# Mutating a minibinder against a DUF4304 domain-containing protein

The target is a DUF4304 domain-containing protein from Pseudomonadota.

Target sequence: MSREGDLMRKALRRHLLPALAHLGFVGKSSKFQRLLPDWQDLLAIQYFRYGGSFILEFGRRERGPLSTSWGPVVPEEKLDVVYISPGERGRLQETEAEARDLFAGFSFEGFGEDFSKYEALAMRVATLLPQVDAWLSQRVKGPNIHAL

Starting binder: MSLLLNALKYFKKNKDKIDEEDIAQFVFIIVNEFFFYDDDDDDEEGSFLFNLSDEERELILEILRRGIVIAANRGDIDYVKNVIYMYDTFKKSQ

Modelled complex:
């Protein structure tokens, strides 16, 4: 594991995960769900394997187990965002032109050993979570939301 | 990994009659498994790439090729670029 990745994860755990919990998301470290009467919201923090960046990916589906033609029935508690159809998913990314693609995440490359840089990024991403909530509930597409 | 393996098994059996939405979803499964990781633990970062058989690798490449065509037909040029990058990166991972 990279040192920068470890520091980023620590900062996200400190500043982003409490903000997710405030919105009603329940999870351990990177995969979360929020259960509503009629909906299941799924969210994941995903790190780019070939660089120092991450995105949030999320989607809303109807409550209940998932049945597909290509796999076994998956209970609601075992689902994550990858099971949601691509057209029903959103991603939280940077607002620039680079945010148009799957790999234009929030970058921590070059932050080195200065933990305050990781904290600043985590806190900034936490301030963007209202955009996620608005998209899930009303399909309002804020400046950091990327959807297909 | 079991999600990906289920998708590959289904694709192999049903390749000429698979729904385009299933192909699109299989592409995203491949994306999430090989180009992103979650913060769950340990050594998942490369172990999947090293554990695939030659047949499994060819099935993945075929799914990605079909995904490129589907995305292009839908006019999603940015997604086409991303899937081409993924195809090239995956192919060169040997």
């Amino acid at each position: 594991m990279s040192r920068e990745g470890d520091l980023m994860r620590k900062a996200l755990r400190r500043h982003l995960l409490p903000a997710l919990a405030h919105l009603g998301f329940v999870g351990k470290s990177s995969k979360f769900q929020r259960l509503l009467p009629d909906w299941q919201d799924l969210l994941a923090i995903q790190y780019f394997r070939y660089g120092g960046s991450f995105i949030l990916e999320f989607g809303r589906r109807e409550r209940g187990p998932l049945s597909t033609s290509w796999g076994p029935v998956v209970p609601e508690e075992k689902l994550d965002v990858v099971y949601i159809s691509p057209g029903e998913r959103g991603r939280l990314q940077e607002t620039e032109a680079e945010a148009r693609d799957l790999f234009a995440g929030f970058s921590f490359e070059g932050f080195g050993e200065d933990f305050s840089k990781y904290e600043a990024l985590a806190m900034r991403v936490a301030t963007l979570l209202p955009q996620v909530d608005a998209w899930l509930s009303q399909r309002v597409k804020g400046p950091n939301i990327h959807a297909l | 990994m079991s999600l990906l393996l289920n998708a590959l098994k289904y694709f192999k059996k049903n390749k000429d009659k698979i729904d385009e939405e299933d192909i699109a979803q299989f592409v995203f499964i491949i994306v999430n498994e090989f180009f992103f990781y979650d913060d769950d633990d340990d050594d998942e970062e490369g172990s999947f790439l090293f554990n695939l058989s030659d047949e499994e690798r060819e099935l993945i490449l075929e799914i990605l090729r079909r995904g490129i065509v589907i995305a292009a037909n839908r006019g999603d040029i940015d997604y086409v670029k991303n899937v081409i990058y993924m195809y090239d990166t995956f192919k060169k991972s040997q």

All structures and outcomes here are computed predictions, and none has been verified by measurement.

## The contact helices

The first variant, L3F+F35W, ranks lower than the starting design. In binder helix 1, Phe3 meets the same target residues as leucine: Trp70, Val82 and Tyr83. In helix 2, Trp35 keeps phenylalanine's contacts with the target's Arg49, Tyr50 and Phe103 and adds Phe48, but binder Tyr85 loses Phe103. The larger side chains may displace their neighbors, though neither can be blamed alone. The starting design remains the template for further mutations.

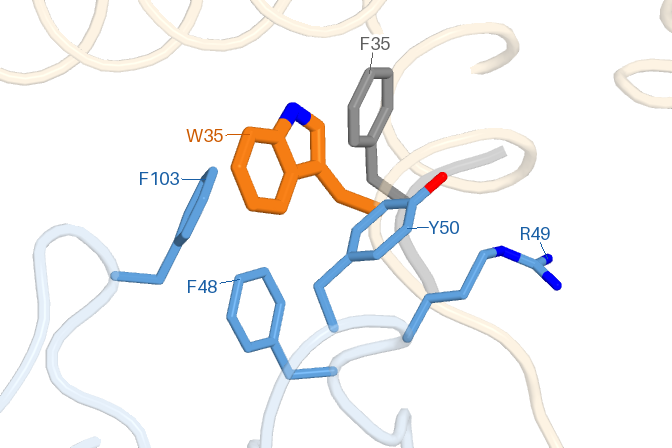
F35W beside target Phe48, Arg49, Tyr50 and Phe103, with the old side chain gray, the new one orange and target residues blue. In every panel, a dashed line is a polar contact in that particular model; the text counts only contacts that most of the models share.

Y85I, in binder helix 5, leaves predicted affinity about the same. Tyrosine rests against the target's Phe103, whereas isoleucine lies against neighboring Leu102. One hydrophobic contact plausibly substitutes for the other, and the template keeps Tyr85.

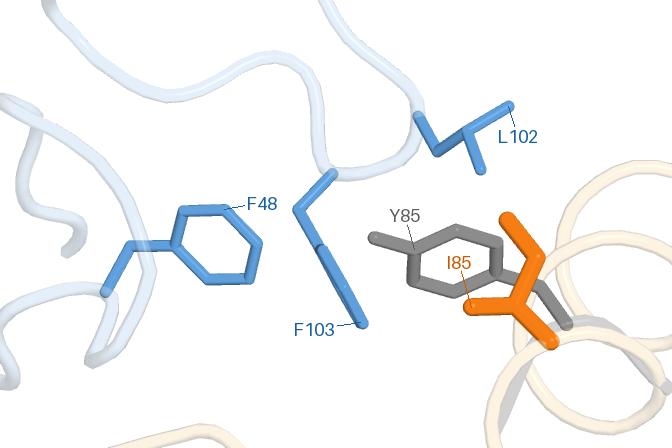
Y85I with target Phe48, Leu102 and Phe103.

## The acidic loop and its flanks

E45N is predicted to boost binding and becomes the template. This residue in binder helix 3 only grazes the target's Arg49, as either glutamate or asparagine. Elsewhere, binder Tyr37 gains contact with target Phe48 while binder Asn82 loses Phe103. Removing a charge from a very acidic stretch might help the loop settle, but the contacts offer no clear explanation.

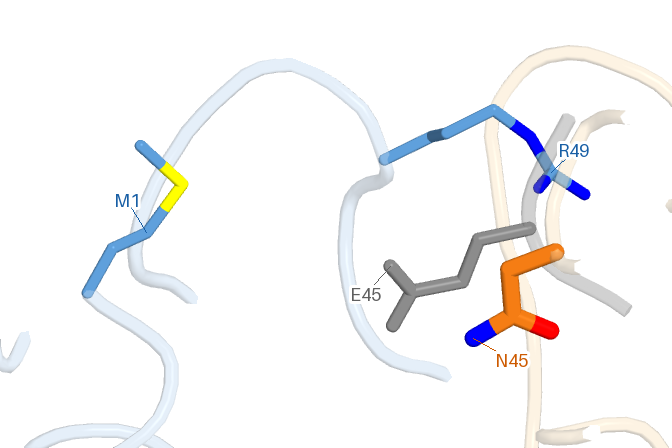
E45N with target Met1 and Arg49.

The calculation disfavors I29V+Y37T. In the template, the binder's loop residue Tyr37 pairs its backbone with target Tyr47, hydrogen-bonds to Arg9, and lies against Tyr47, Phe48 and Arg49. Threonine retains only the Tyr47 interactions. In helix 2, shortening Ile29 to valine gives up contact with target Trp70, which binder Ala7 now touches. Either loss could matter, and the pair is dropped.

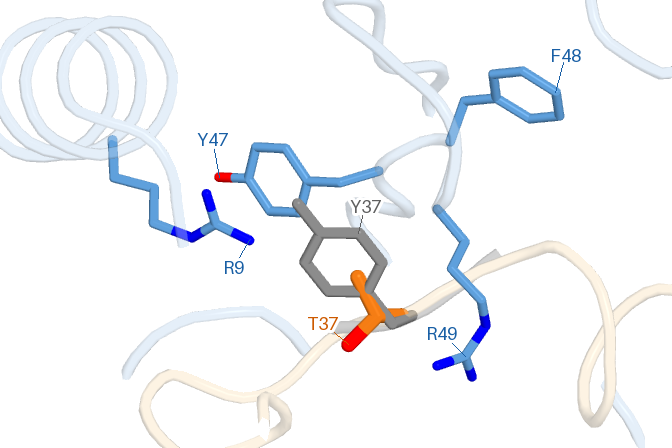
Y37T with target Arg9, Tyr47, Phe48 and Arg49.

Predicted affinity is also lower for Y10S+Y37R. In binder helix 1, Ser10 still touches target Trp70 but no longer reaches Ser69. Arg37 preserves the backbone pairing with Tyr47, yet loses the ring's packing and brings a positive charge close to the target's Arg9. Repulsion and reduced packing are both plausible costs. Both tyrosines stay.

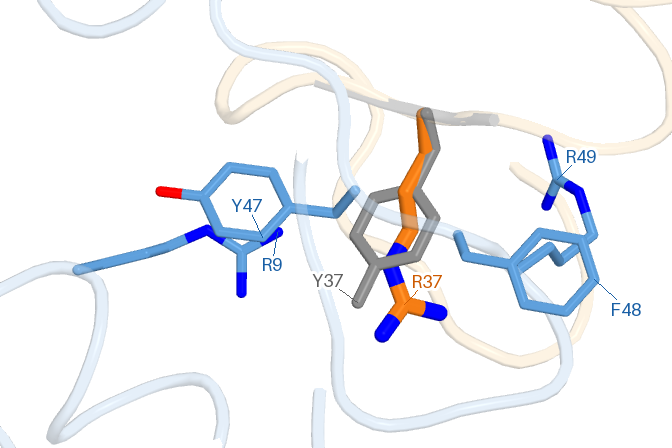
Y37R with target Arg9, Tyr47, Phe48 and Arg49.

D22Q+Y37L ranks below the template. Binder residue 22, in helix 2, only skims target Ser69 and Trp70 before and after. Leu37 keeps the backbone pairing and the Arg49 contact, but loses packing against Tyr47 and Phe48 and cannot hydrogen-bond to Arg9 through its side chain. Binder Phe36 also loses its backbone bond to Arg49. These losses suggest that hydrophobicity alone does not replace tyrosine, although the second mutation leaves that uncertain.

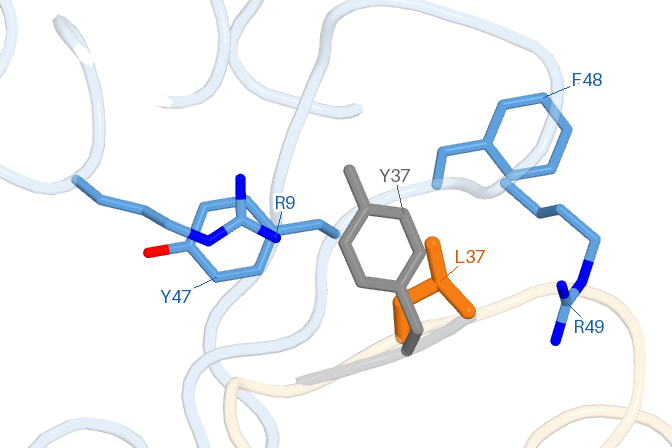
Y37L with target Arg9, Tyr47, Phe48 and Arg49.

F34L+D38T ranks higher, and both mutations enter the template. Binder residue 34, near the end of helix 2, bonds to target Arg49 through its backbone, which leucine does just as phenylalanine did. In the loop, Asp38 touched target Ser30 and formed a salt bridge with Lys31; threonine nestles against Ser30, Lys31 and Gln46. Binder Asp41 takes over the salt bridge, and Asp40 gains contact with Ser30 and Lys31. The loop may thus gain packing without sacrificing charge pairing, though the credit cannot be divided between the mutations.

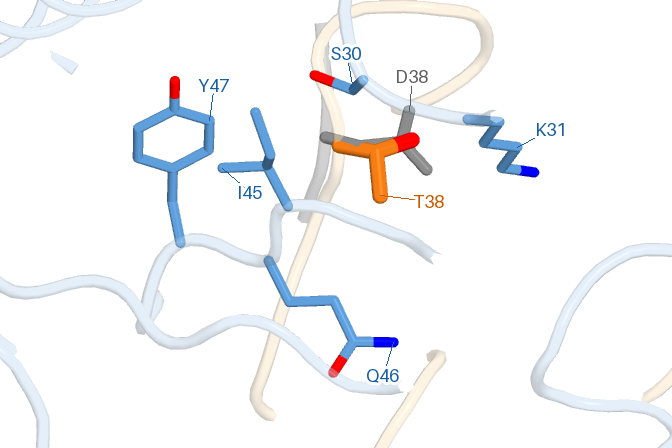
D38T with target Ser30, Lys31, Ile45, Gln46 and Tyr47.

## Polar sites in helices 2 and 3 and the loop

N32L is predicted to diminish binding sharply. Asn32, in binder helix 2, hydrogen-bonds to the target's Gln46, Glu57 and Arg89 while touching Val82. Leucine is similar in size and keeps the Val82 contact, but its side chain can neither donate nor accept hydrogen bonds. It probably leaves those polar groups covered without a partner. Asn32 is retained.

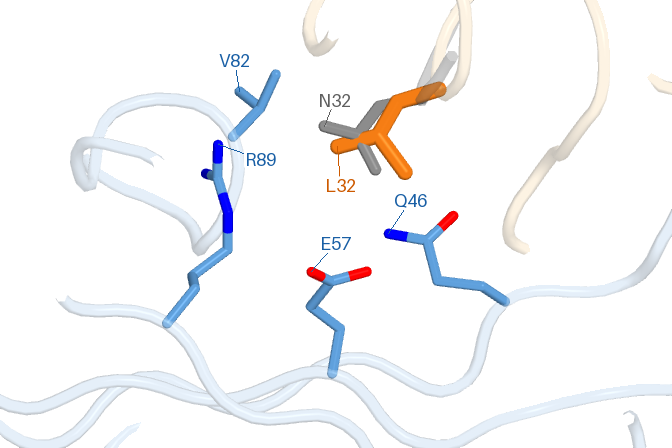
N32L with target Gln46, Glu57, Val82 and Arg89.

G46N, in binder helix 3, ranks level with the template. Glycine hardly reaches target Arg49, whereas asparagine hydrogen-bonds to it. However, binder Asp43 loses its backbone bond to the same arginine, so the exchange may bring no net benefit. Gly46 stays.

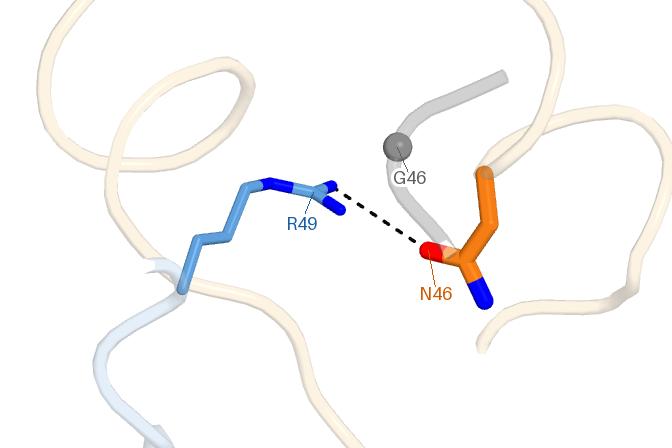
G46N with target Arg49, the old binder laid onto the new pose.

L3I+D40E makes no appreciable difference to predicted binding. Binder Ile3 covers target Trp70, Val82 and Tyr83 as leucine does. In the loop, Asp40 already hydrogen-bonds along the target's Ser29, Ser30 and Lys31, and the longer glutamate adds bonds within that same segment. Both mutations conserve the local chemistry, which may explain the tie, and neither is carried forward.

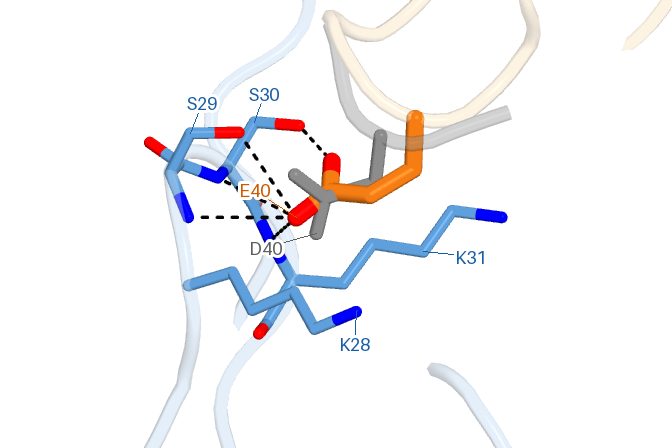
D40E with target Lys28, Ser29, Ser30 and Lys31.

## Around the target's Trp70

The calculation favors L3A+I29V, which becomes the new template. Despite its size, binder Ala3 still touches target Trp70, Val82 and Tyr83. Residue 29 trades Trp70 for Val82, and binder Ala7 gains contact with Trp70. Smaller side chains may let the helices fit this patch more comfortably. I29V also appeared in a lower-ranked variant with Y37T, where valine had no lasting contact, so the gain belongs to this pair and cannot be assigned to valine alone.

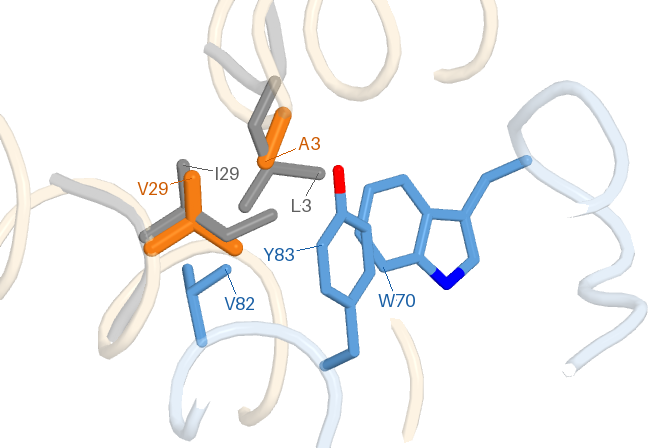
L3A+I29V with target Trp70, Val82 and Tyr83.

With D22G, the ranking is essentially unchanged. Binder Asp22 only brushes target Ser69 in this template, and glycine makes no consistent contact. The side chain appears to contribute little, and the template is left as it is.

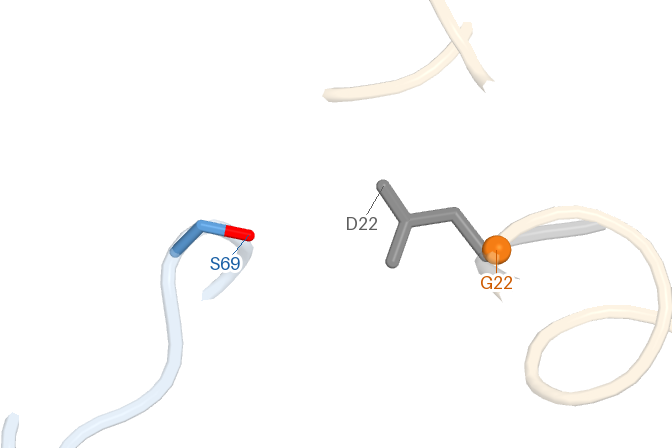
D22G with target Ser69.

Q25E+F26Y, in binder helix 2, is predicted to diminish binding. Gln25 lies against target Trp70 and hydrogen-bonds to the backbone of Val82. Glutamate keeps Trp70, touches Pro86 and bonds to Ser69 and Ser85 instead, while Tyr26 meets Trp70 as phenylalanine did. Binder Phe28 also loses target Arg89. A charged glutamate cannot donate a hydrogen bond as glutamine does, which may shift the helix, but the added hydroxyl at 26 could contribute too. The pair is not adopted.

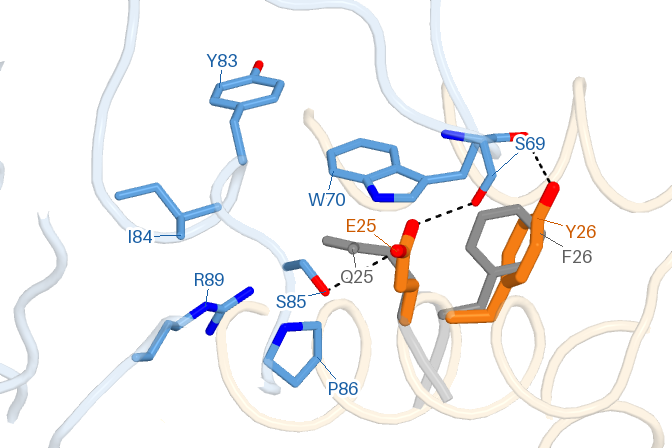
Q25E+F26Y with target Ser69, Trp70, Tyr83, Ile84, Ser85, Pro86 and Arg89.

## The target's Tyr47 strand and Leu102 patch

Predicted affinity is much lower with Y37P. Binder Tyr37 now lies against target Met1, Tyr47 and Arg49, and proline packs against only Arg49. A backbone bond to Tyr47 survives, but proline has no amide hydrogen and restricts the backbone, making it an awkward partner for a strand. Binder Ala3 and Val29 also lose target Val82, and Phe28 loses Leu102, suggesting that the disturbance spreads. This single mutation supports keeping Tyr37, as the paired variants hinted.

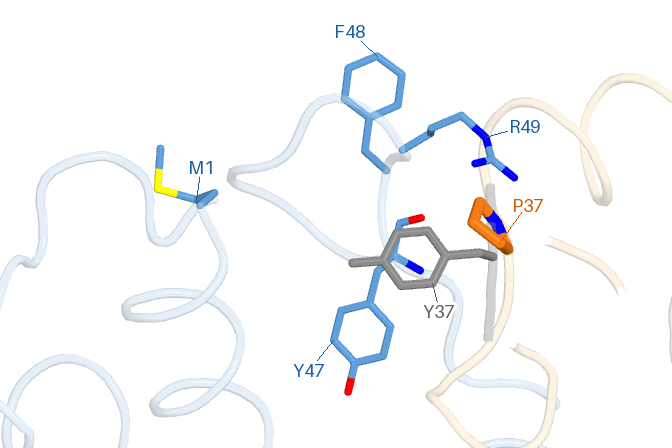
Y37P with target Met1, Tyr47, Phe48 and Arg49.

D22Q+F28H is disfavored by the calculation. Binder Gln22 remains at the fringe, skimming target Ser69 and Trp70. In the same helix, Phe28 spans the target's Pro86, Arg89, Leu102 and Leu148, while the smaller, more polar histidine keeps only Pro86. Since position 22 tolerates glycine, lost hydrophobic packing at 28 is the likelier cause, though neither mutation is tested alone. The template is unchanged.

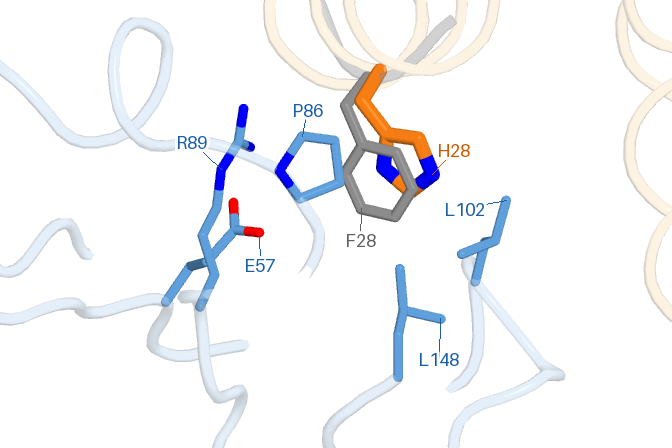
F28H with target Glu57, Pro86, Arg89, Leu102 and Leu148.

T89Y, in binder helix 5, ranks lower. Both side chains contact target Tyr50, so the larger ring finds no new partner. Binder Leu34 gains a backbone bond to Tyr50 and Asn32 a bond to Gln46, while Asn82 loses its bond to the backbone of target Leu102. These mixed changes do not clearly account for the result. Thr89 stays.

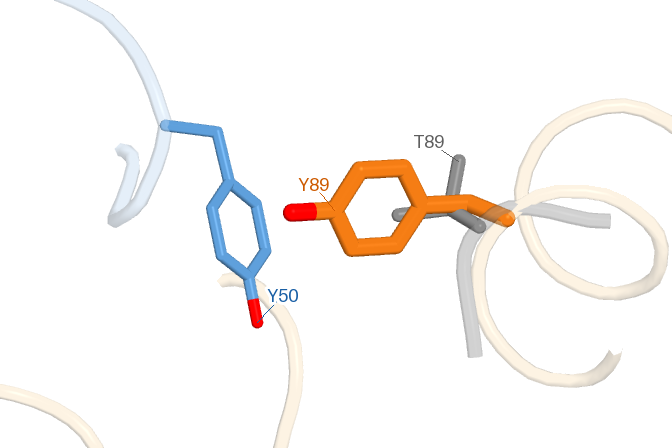
T89Y with target Tyr50.

## Charged positions at the edges

The calculation is indifferent to D39N. The binder's loop residue Asp39 forms a salt bridge with target Arg9. Asparagine gives this up but still rests against Arg9 and keeps the backbone bond to Ser30. The charge therefore seems dispensable here, perhaps because water competes for the ion pair. The template retains Asp39.

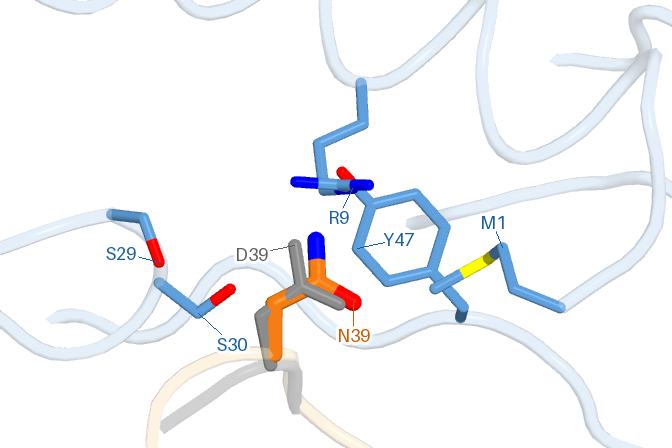
D39N with target Met1, Arg9, Ser29, Ser30 and Tyr47.

N6E+D41P ranks about the same as the template and is not carried forward. In binder helix 1, residue 6 keeps target Trp70 and exchanges Gly71 for Pro72. In the loop, Pro41 gives up the salt bridge to Lys31 and only grazes Lys28 and Ser29, but binder Asp42 now pairs with target Lys28. The run of aspartates may allow one salt bridge to stand in for another.

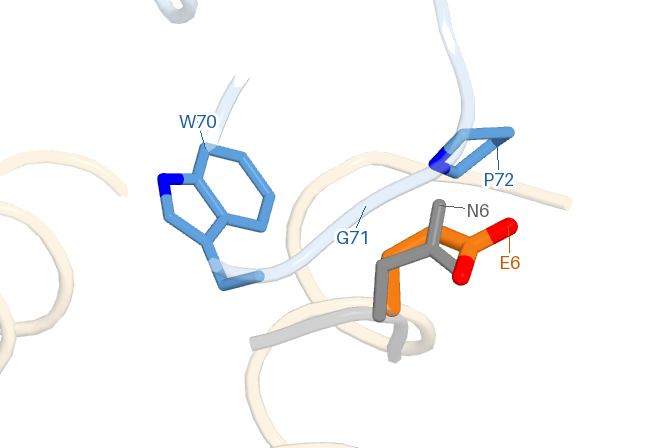
N6E with target Trp70, Gly71 and Pro72.

## What the target wants from a binder

The best design carries L3A+I29V+F34L+D38T+E45N. It ranks far higher than the starting design, and its interface is predicted with confidence.

Final binder: MSALLNALKYFKKNKDKIDEEDIAQFVFVIVNELFFYTDDDDDENGSFLFNLSDEERELILEILRRGIVIAANRGDIDYVKNVIYMYDTFKKSQ

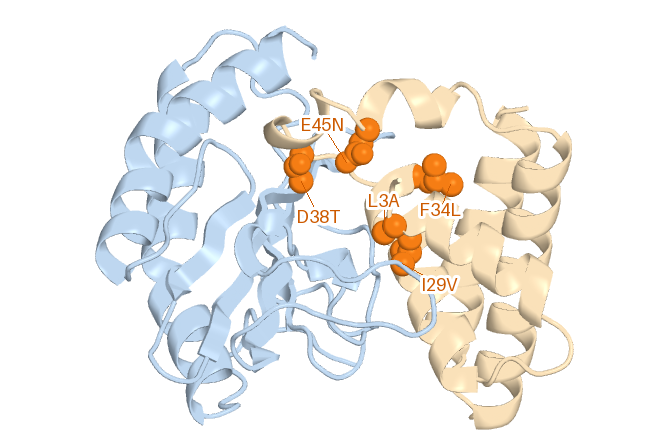
The final complex, with the target pale blue, the binder pale orange and side chains that differ from the start as orange spheres.

The predictions favor a binder whose residues 33 to 37 run along the target's Tyr47 to Arg49 segment through backbone hydrogen bonds, with aromatic side chains packed around them. Binder Phe35 meets Tyr50 and Phe103, Phe36 (never varied) covers Gln46 to Phe48, Ile55 and Phe103, and Tyr37 lies against Tyr47 and Arg49. Every variant replacing Tyr37 ranks lower, with proline especially costly.

In helix 2, the calculation strongly prefers asparagine to leucine at 32, apparently because the target's Glu57 and Arg89 need a hydrogen-bonding partner. With less certainty, it favors hydrophobic Phe28 against target Pro86, Leu102 and Leu148, and neutral Gln25 by the backbone of Val82. Around target Trp70 and Val82, it favors the small pair Ala3 and Val29 alongside the aromatics Tyr10 and Phe26. Helix 5 covers the target's Leu102 and Phe103, tolerating tyrosine or isoleucine at 85, and meets Tyr50, where threonine is preferred to tyrosine at 89.

At the edges, the predictions favor neutral Asn45 and, together with Leu34, Thr38. Acidic loop residues complement the target's Arg9 and Lys31, although individual salt bridges appear expendable. The changes to avoid are a nonpolar side chain at 32, proline at 37, extra bulk at 89 and probably a positive charge beside the target's Arg9.